Nanobody design against an AsnC/Lrp ligand binding domain

The target is an AsnC/Lrp ligand binding domain-containing transcription regulator from Coxiellaceae, and the sequence may cover just one domain.

Target sequence: MAWHAFIAIKCNGKLNENHWEQVKQWAEVDKVWSSMGDWDFWMEANDNIKNTSDLEKLVFKLRKEPWVQSTTTYWWKEV

Starting nanobody: DVQLVESGGGLVQPGGSLRLSCAASESISSSELMAWYRQGPGEQRELVAVIAYDGNAGYADSVKGRFTISRDNAKNMVYLLMSNLRPEDTAVYYCNRVRRGPWGQGTQVTVSS

Backbone model:
């Protein structure tokens, strides 16, 4: 059973193509999603995220990016 | 088991609107995302919109700005408001928790000029 995770991202300033193109290149990322409202985009983690520790490392990596203002993580284990 | 029933599909002209409904048999865990998927003729099922319990939503690029996902947690309902519909939106639409089976029968949306 795999873990599944989405991370919603709010950028400092306006979202641009360089931010989500950068994230798309990451080994942990499957897809990037557009958002409407308070968040700028979402990323969908792939099966390289196997446990909560892997997810925490991905969130930490993301939050180190200077263009990231905040993140919220939605995750669960498939039953 | 949570059972999910889709409704609200139909035949519309290009540029038209439809509102799909998804009724869940019981409350969905607040940690899980709800979603609308679609499957066009000869295509794989694709995830087009997701919504968290708190109302935060994400969309595939193909539907951004035209579709709005929403939910009513008190009624165990999820909705998809589709506007400015195009022929390529023709598909069977399914509601589910993200990456969960089994699938319901879905609701057919046909956009035809």
């Amino acid at each position: 059973m795999a873990w599944h995770a989405f991370i919603a991202i709010k950028c400092n300033g306006k979202l641009n193509e360089n931010h989500w193109e950068q994230v798309k290149q990451w080994a942990e990322v499957d897809k990037v999603w557009s958002s409407m409202g308070d968040w700028d985009f979402w990323m969908e983690a792939n099966d390289n995220i196997k446990n909560t520790s892997d997810l925490e490392k991905l969130v930490f990596k993301l939050r180190k990016e200077p263009w990231v203002q905040s993140t919220t993580t939605y995750w669960w284990k498939e039953v | 088991d949570v059972q999910l029933v889709e409704s609200g599909g139909g035949l519309v002209q290009p540029g038209g609107s439809l509102r799909l409904s998804c009724a869940a048999s019981e409350s969905i865990s607040s940690s899980e995302l709800m979603a609308w998927y679609r499957q066009g003729p000869g295509e794989q099922r694709e995830l087009v919109a997701v919504i968290a319990y708190d109302g935060n939503a994400g969309y595939a690029d193909s539907v951004k700005g035209r579709f709005t996902i929403s939910r009513d947690n008190a009624k165990n309902m999820v909705y998809l408001l589709m506007s400015n519909l195009r022929p390529e939106d023709t598909a069977v639409y399914y509601c589910n928790r993200v990456r969960r089976g089994p699938w319901g029968q879905g609701t057919q949306v046909t956009v035809s000029s």

Numbering runs sequentially along each chain, without an antibody scheme. The site on the target consists mostly of strands rich in aromatic residues, including Phe6, Trp33, Trp42, Tyr74 and Trp76, along with a loop from Gly37 to Trp39. The nanobody meets it with all three CDRs and some framework. All structures here are computer models, and all binding effects are predicted from them, not measured. Every mutation is in the binder, and each variant is compared with the working design, the best so far.

1. The first variant has threonine in place of Ala57, alanine in place of Gly58 and glutamine in place of Arg100. Ala57's backbone hydrogen-bonds to target Ser35, Gly58 grazes target Trp33, Ser34 and Trp42, and Arg100 grazes target Val79. Our model estimates little change in binding, so the starting design stays. The backbone bond survives and Ala58 rests against both tryptophans, with no net gain for the set.

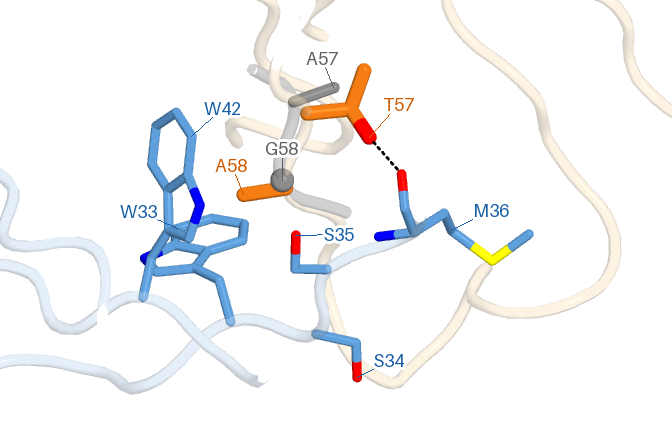
Threonine in place of Ala57 and alanine in place of Gly58 near target Trp33, Ser35 and Trp42, with old side chains gray, new ones orange and target residues blue. These views use one predicted model apiece and draw its polar contacts as dashes; some don't hold up in repeat predictions, and the text doesn't count them.

2. Next come glutamine in place of Leu33, arginine in place of Ala52 and asparagine in place of Asp54. All three original residues touch target Tyr74, Asp54 by a hydrogen bond, and Leu33 also reaches target Phe6 and Trp76. The combination is predicted to impair binding and is dropped. It has no reliable pose, and no single mutation can be blamed.

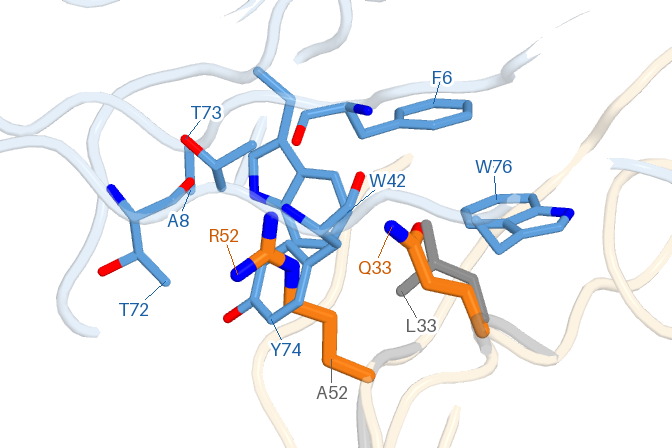
Glutamine in place of Leu33 and arginine in place of Ala52, overlaid on the earlier pose near target Phe6, Tyr74 and Trp76.

3. This variant has glutamate in place of Ala52, a CDR2 residue lying against target Tyr74. The predicted effect is strongly favorable, and it becomes the working design. Glu52 hydrogen-bonds to target Trp39 and Tyr74 and packs against Trp42 and Tyr74. Its carboxylate probably suits the NH and OH groups on these rings. The pose also shifts: binder Asn56 gains a bond to the target Asp38 backbone, while binder Asp54 loses its bond to Tyr74.

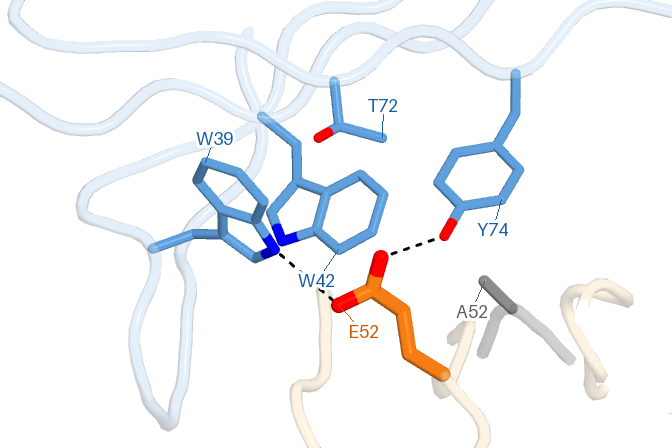
Glutamate in place of Ala52, with target Trp39, Trp42 and Tyr74.

4. Now consider methionine in place of Glu52, the partner of target Trp39 and Tyr74. Our model estimates greatly diminished binding, so glutamate stays. No dependable pose emerges. Methionine has similar reach but accepts hydrogen bonds poorly, which suggests that filling the space is not enough.

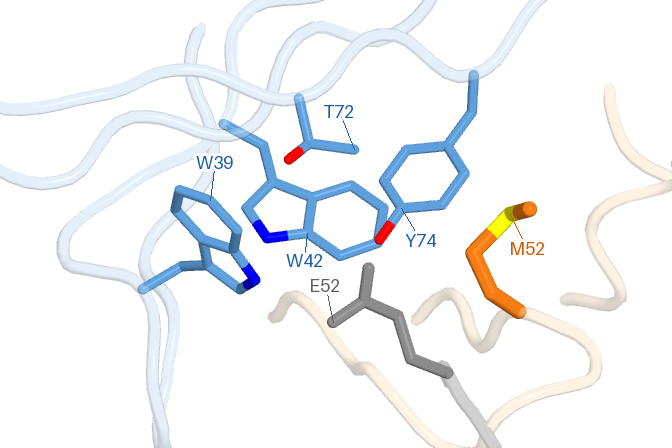
Methionine in place of Glu52, with target Trp39, Trp42 and Tyr74.

5. Here we have histidine in place of Gly58, which only brushes target Trp33, Ser34 and Trp42. This is worth a look because it severely impairs predicted binding, and glycine stays. The binder cannot be placed with confidence, perhaps because a ring is too large for the gap.

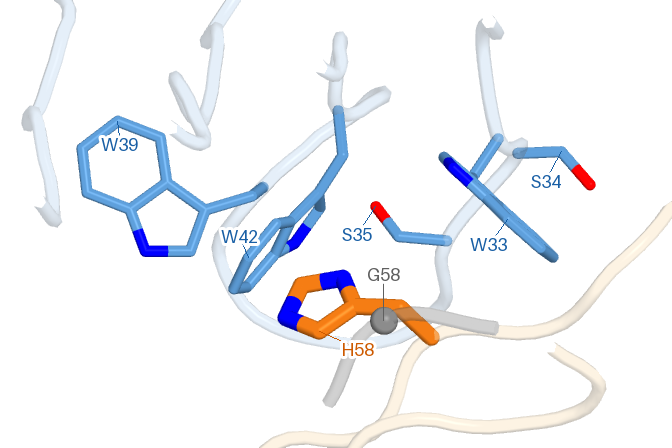
Histidine in place of Gly58, with target Trp33, Ser34 and Trp42.

6. This variant puts isoleucine in place of Leu33, a CDR1 residue now touching target Trp42 and Tyr74. The computed effect is unfavorable, and leucine stays. Ile33 keeps only the Tyr74 contact. Both side chains are hydrophobic, so branching nearer the backbone likely makes the poorer fit.

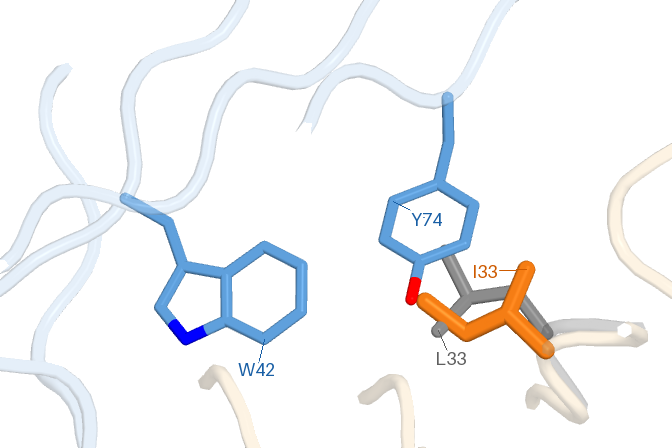
Isoleucine in place of Leu33, with target Trp42 and Tyr74.

7. Next is leucine in place of Tyr59, which pairs backbone to backbone with target Ser34. Our model estimates essentially unchanged binding, and the working design stands. Leu59 keeps the pairing, adds another backbone bond to Ser34 and touches target Met36. The aromatic ring appears dispensable.

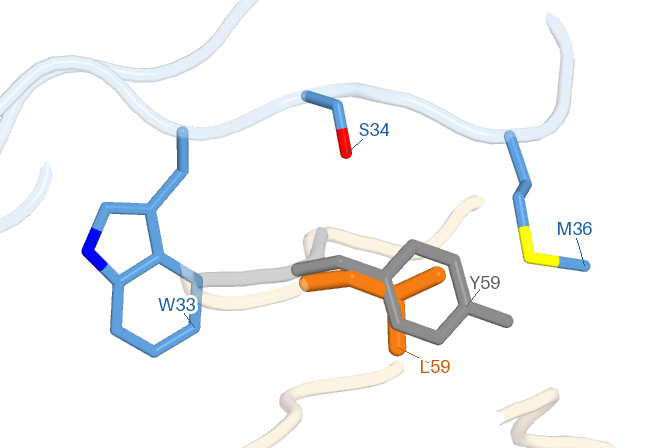
Leucine in place of Tyr59, with target Trp33, Ser34 and Met36.

8. This variant combines glycine in place of Ala57, alanine in place of Gly58 and leucine in place of Tyr59. The original stretch bonds through its backbone to target Ser34, Ser35, Met36 and Trp42. The set hardly moves predicted binding and is not kept. Ala58 packs against target Trp33 and Trp42, but binder Val50 loses both and the Ser35 bond disappears, so gains and losses may cancel.

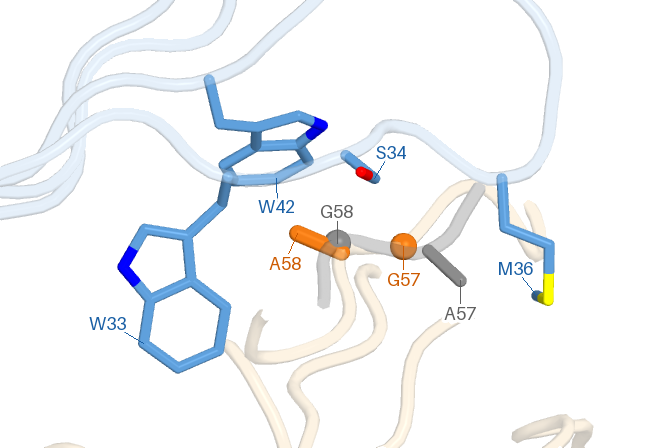
Glycine in place of Ala57 and alanine in place of Gly58, with target Trp33, Met36 and Trp42.

9. Here glycine in place of Ala57 and leucine in place of Tyr59 come with tryptophan in place of Val98. The first two positions make the backbone bonds just described, while Val98, in CDR3, packs against target Trp76 and bonds to it through the backbone. The predicted effect is favorable, and all three enter the working design. The CDR2 backbone bonds hold, and Trp98 trades Trp76 for target His4, Ala5, Phe6, Tyr74 and Trp75. That broad contact is a plausible source of the gain, though this variant alone cannot show it.

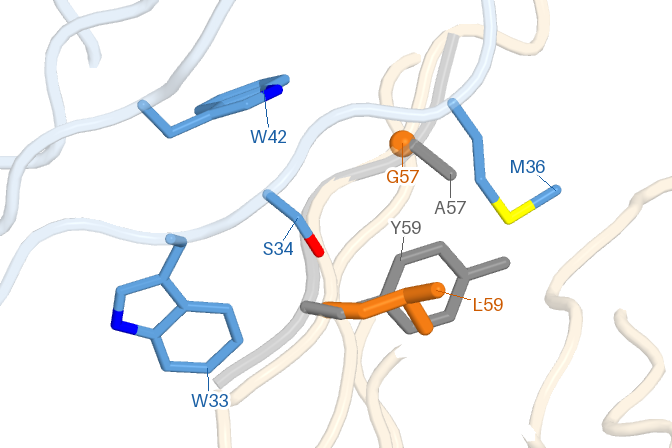
Glycine in place of Ala57 and leucine in place of Tyr59, with target Ser34, Met36 and Trp42.

10. Now take phenylalanine in place of Trp98, which covers that patch around target Phe6. Our model estimates diminished binding, so tryptophan stays. Phe98 touches target Phe6, Tyr74 and Trp76 but misses His4, Ala5 and Trp75. A single ring seems too small to span the patch.

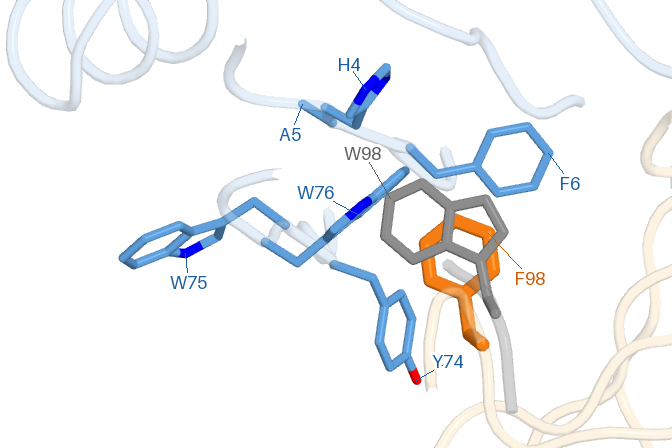
Phenylalanine in place of Trp98, with target His4, Ala5, Phe6 and Tyr74 to Trp76.

11. This variant has alanine in place of Gly57, alanine in place of Gly58 and valine in place of Trp98. The glycines lie along the target's Trp33 to Met36 strand, and Trp98 covers the Phe6 patch. Predicted binding is badly impaired, and the set is rejected. Ala58 meets target Trp33 and Trp42, but Val98 reaches only Trp76, and Ala57 lacks the bonds to Ser35 and Trp42. Losses at both 57 and 98 may contribute.

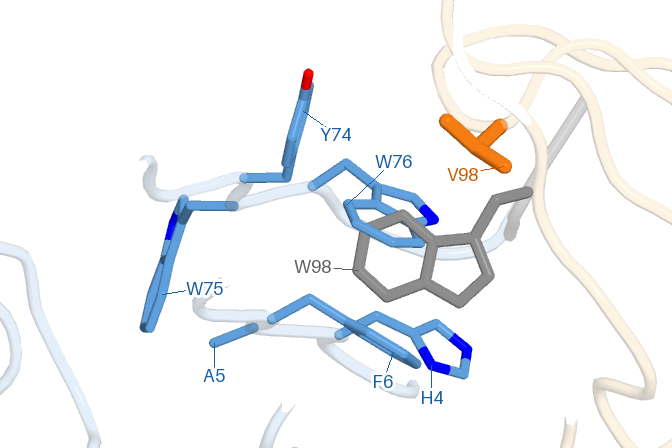
Valine in place of Trp98, with target His4, Phe6, Tyr74 and Trp76.

12. Next is serine in place of Gly58, still only lightly touching target Trp33, Ser34 and Trp42. The computed effect is strongly unfavorable, and glycine stays. No convincing pose is found. Serine is small, so the trouble may be a hydroxyl buried against aromatic rings without a partner.

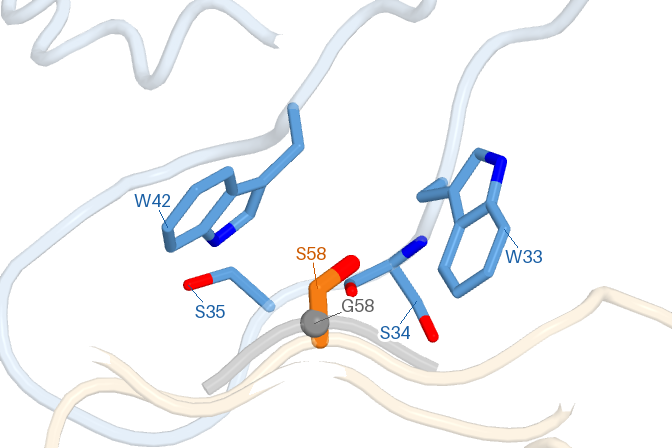
Serine in place of Gly58, overlaid on the earlier pose near target Trp33, Ser34 and Trp42.

13. Here we have threonine in place of Gly57, whose backbone bonds to target Ser35, Met36 and Trp42. Our model estimates much weaker binding, so glycine stays. Those bonds all persist, although binder Thr68 and Ile69 lose touch with target Met36. The contacts do not readily explain so large a drop. Threonine was tolerated in variant 1, so its cost may depend on the pose and neighboring residues.

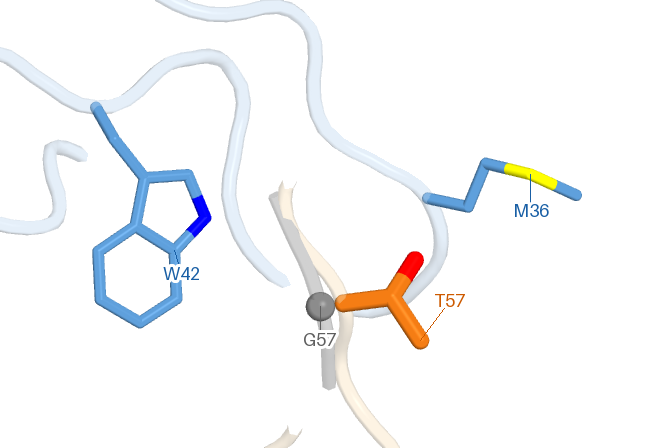
Threonine in place of Gly57, with target Met36 and Trp42.

14. This variant has only alanine in place of Gly58, at the gap beside target Trp33 and Trp42. It is worth a look because it improves predicted binding, and it becomes the working design. The methyl group packs against both rings, apparently outweighing lost backbone bonds to target Ser34 and Ser35. The same mutation brought no net gain in earlier combinations, so context matters. This design differs from variant 8 only in having Trp98, which supports that residue's value.

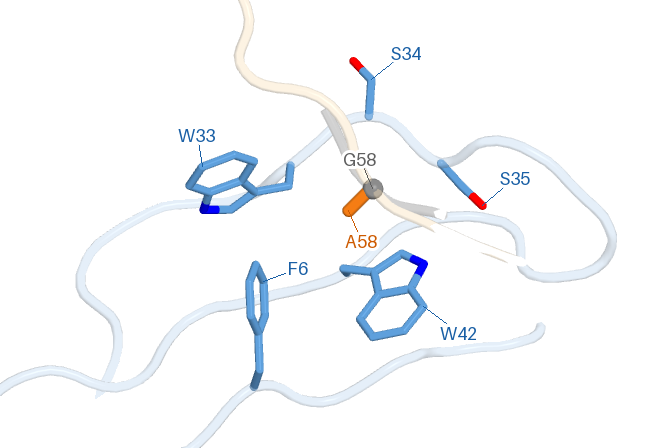
Alanine in place of Gly58, with target Trp33, Ser34 and Trp42.

15. Now come tyrosine in place of Asn56, methionine in place of Leu59 and leucine in place of Arg100. Asn56 lies against the target's Gly37 to Trp39 loop and bonds to the Asp38 backbone, Leu59 pairs with target Ser34, and Arg100 rests on target Trp76. The predicted effect is strongly unfavorable, and none is kept. The pose is uncertain. Losing the asparagine's hydrogen bond could matter, but the three effects cannot be separated.

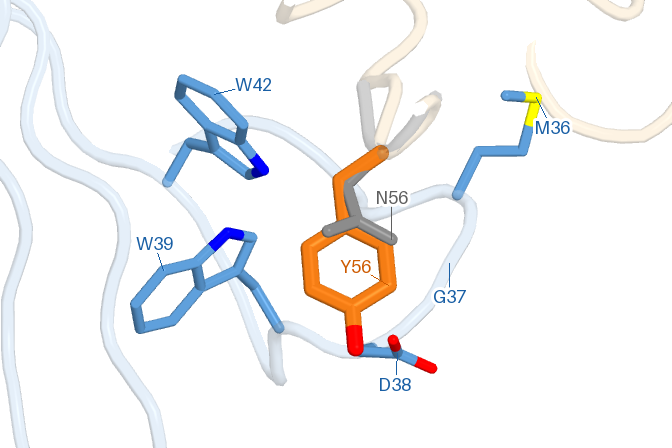
Tyrosine in place of Asn56, overlaid on the earlier pose near target Gly37, Asp38 and Trp39.

16. This variant puts serine in place of Leu59, the backbone partner of target Ser34. Our model estimates diminished binding, so leucine stays. Ser59 keeps the pairing and touches target Met36, so the contacts do not explain the loss. Tyrosine and leucine may both support the strand better than a small polar residue.

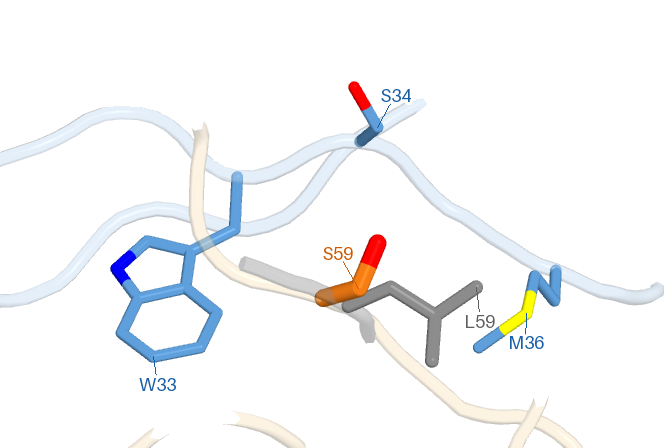
Serine in place of Leu59, with target Trp33, Ser34 and Met36.

17. Here we have threonine in place of Ala58, which sits against target Trp33 and Trp42. The mutation sharply impairs predicted binding, and alanine stays. No trustworthy pose results. Together with histidine and serine, this suggests a tight, nonpolar gap with room for only a methyl group.

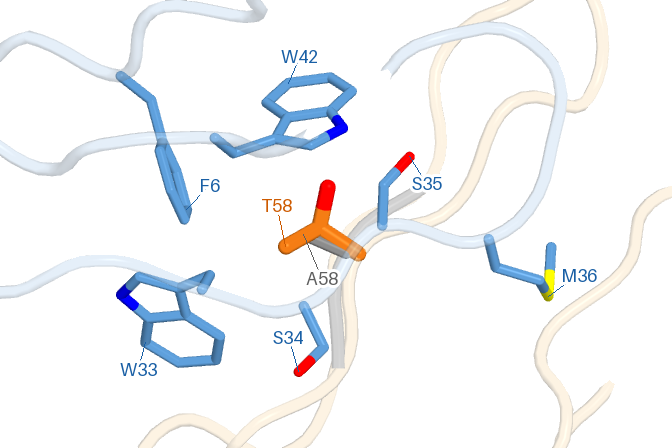
Threonine in place of Ala58, overlaid on the earlier pose near target Trp33 and Trp42.

The best design overall is variant 14, which carries Glu52, Gly57, Ala58, Leu59 and Trp98. It is predicted to bind far better than the starting nanobody, with a confidently modelled interface.

Final sequence: DVQLVESGGGLVQPGGSLRLSCAASESISSSELMAWYRQGPGEQRELVAVIEYDGNGALADSVKGRFTISRDNAKNMVYLLMSNLRPEDTAVYYCNRWRRGPWGQGTQVTVSS

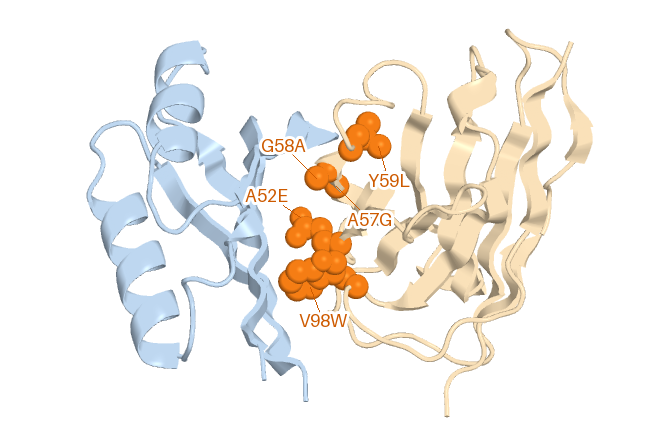
The final complex, with the target pale blue, the binder pale orange and side chains that differ from the start as orange spheres.

What does this target want from a binder? The predictions favor glutamate at binder position 52, accepting hydrogen bonds from target Trp39 and Tyr74, and tryptophan at 98, spanning the patch around target Phe6. They favor a CDR2 backbone paired with target Ser34 and Met36, with glycine at 57, alanine at 58 against target Trp33 and Trp42, and a large hydrophobic residue such as leucine at 59. Leucine suits position 33. Binder Asn56 holds the target loop and Arg99 forms a salt bridge with target Glu44, though neither is tested alone. The predictions argue against methionine at 52, isoleucine at 33, serine at 59, smaller side chains at 98, threonine at 57 in the later pose, and anything polar or bulky at 58.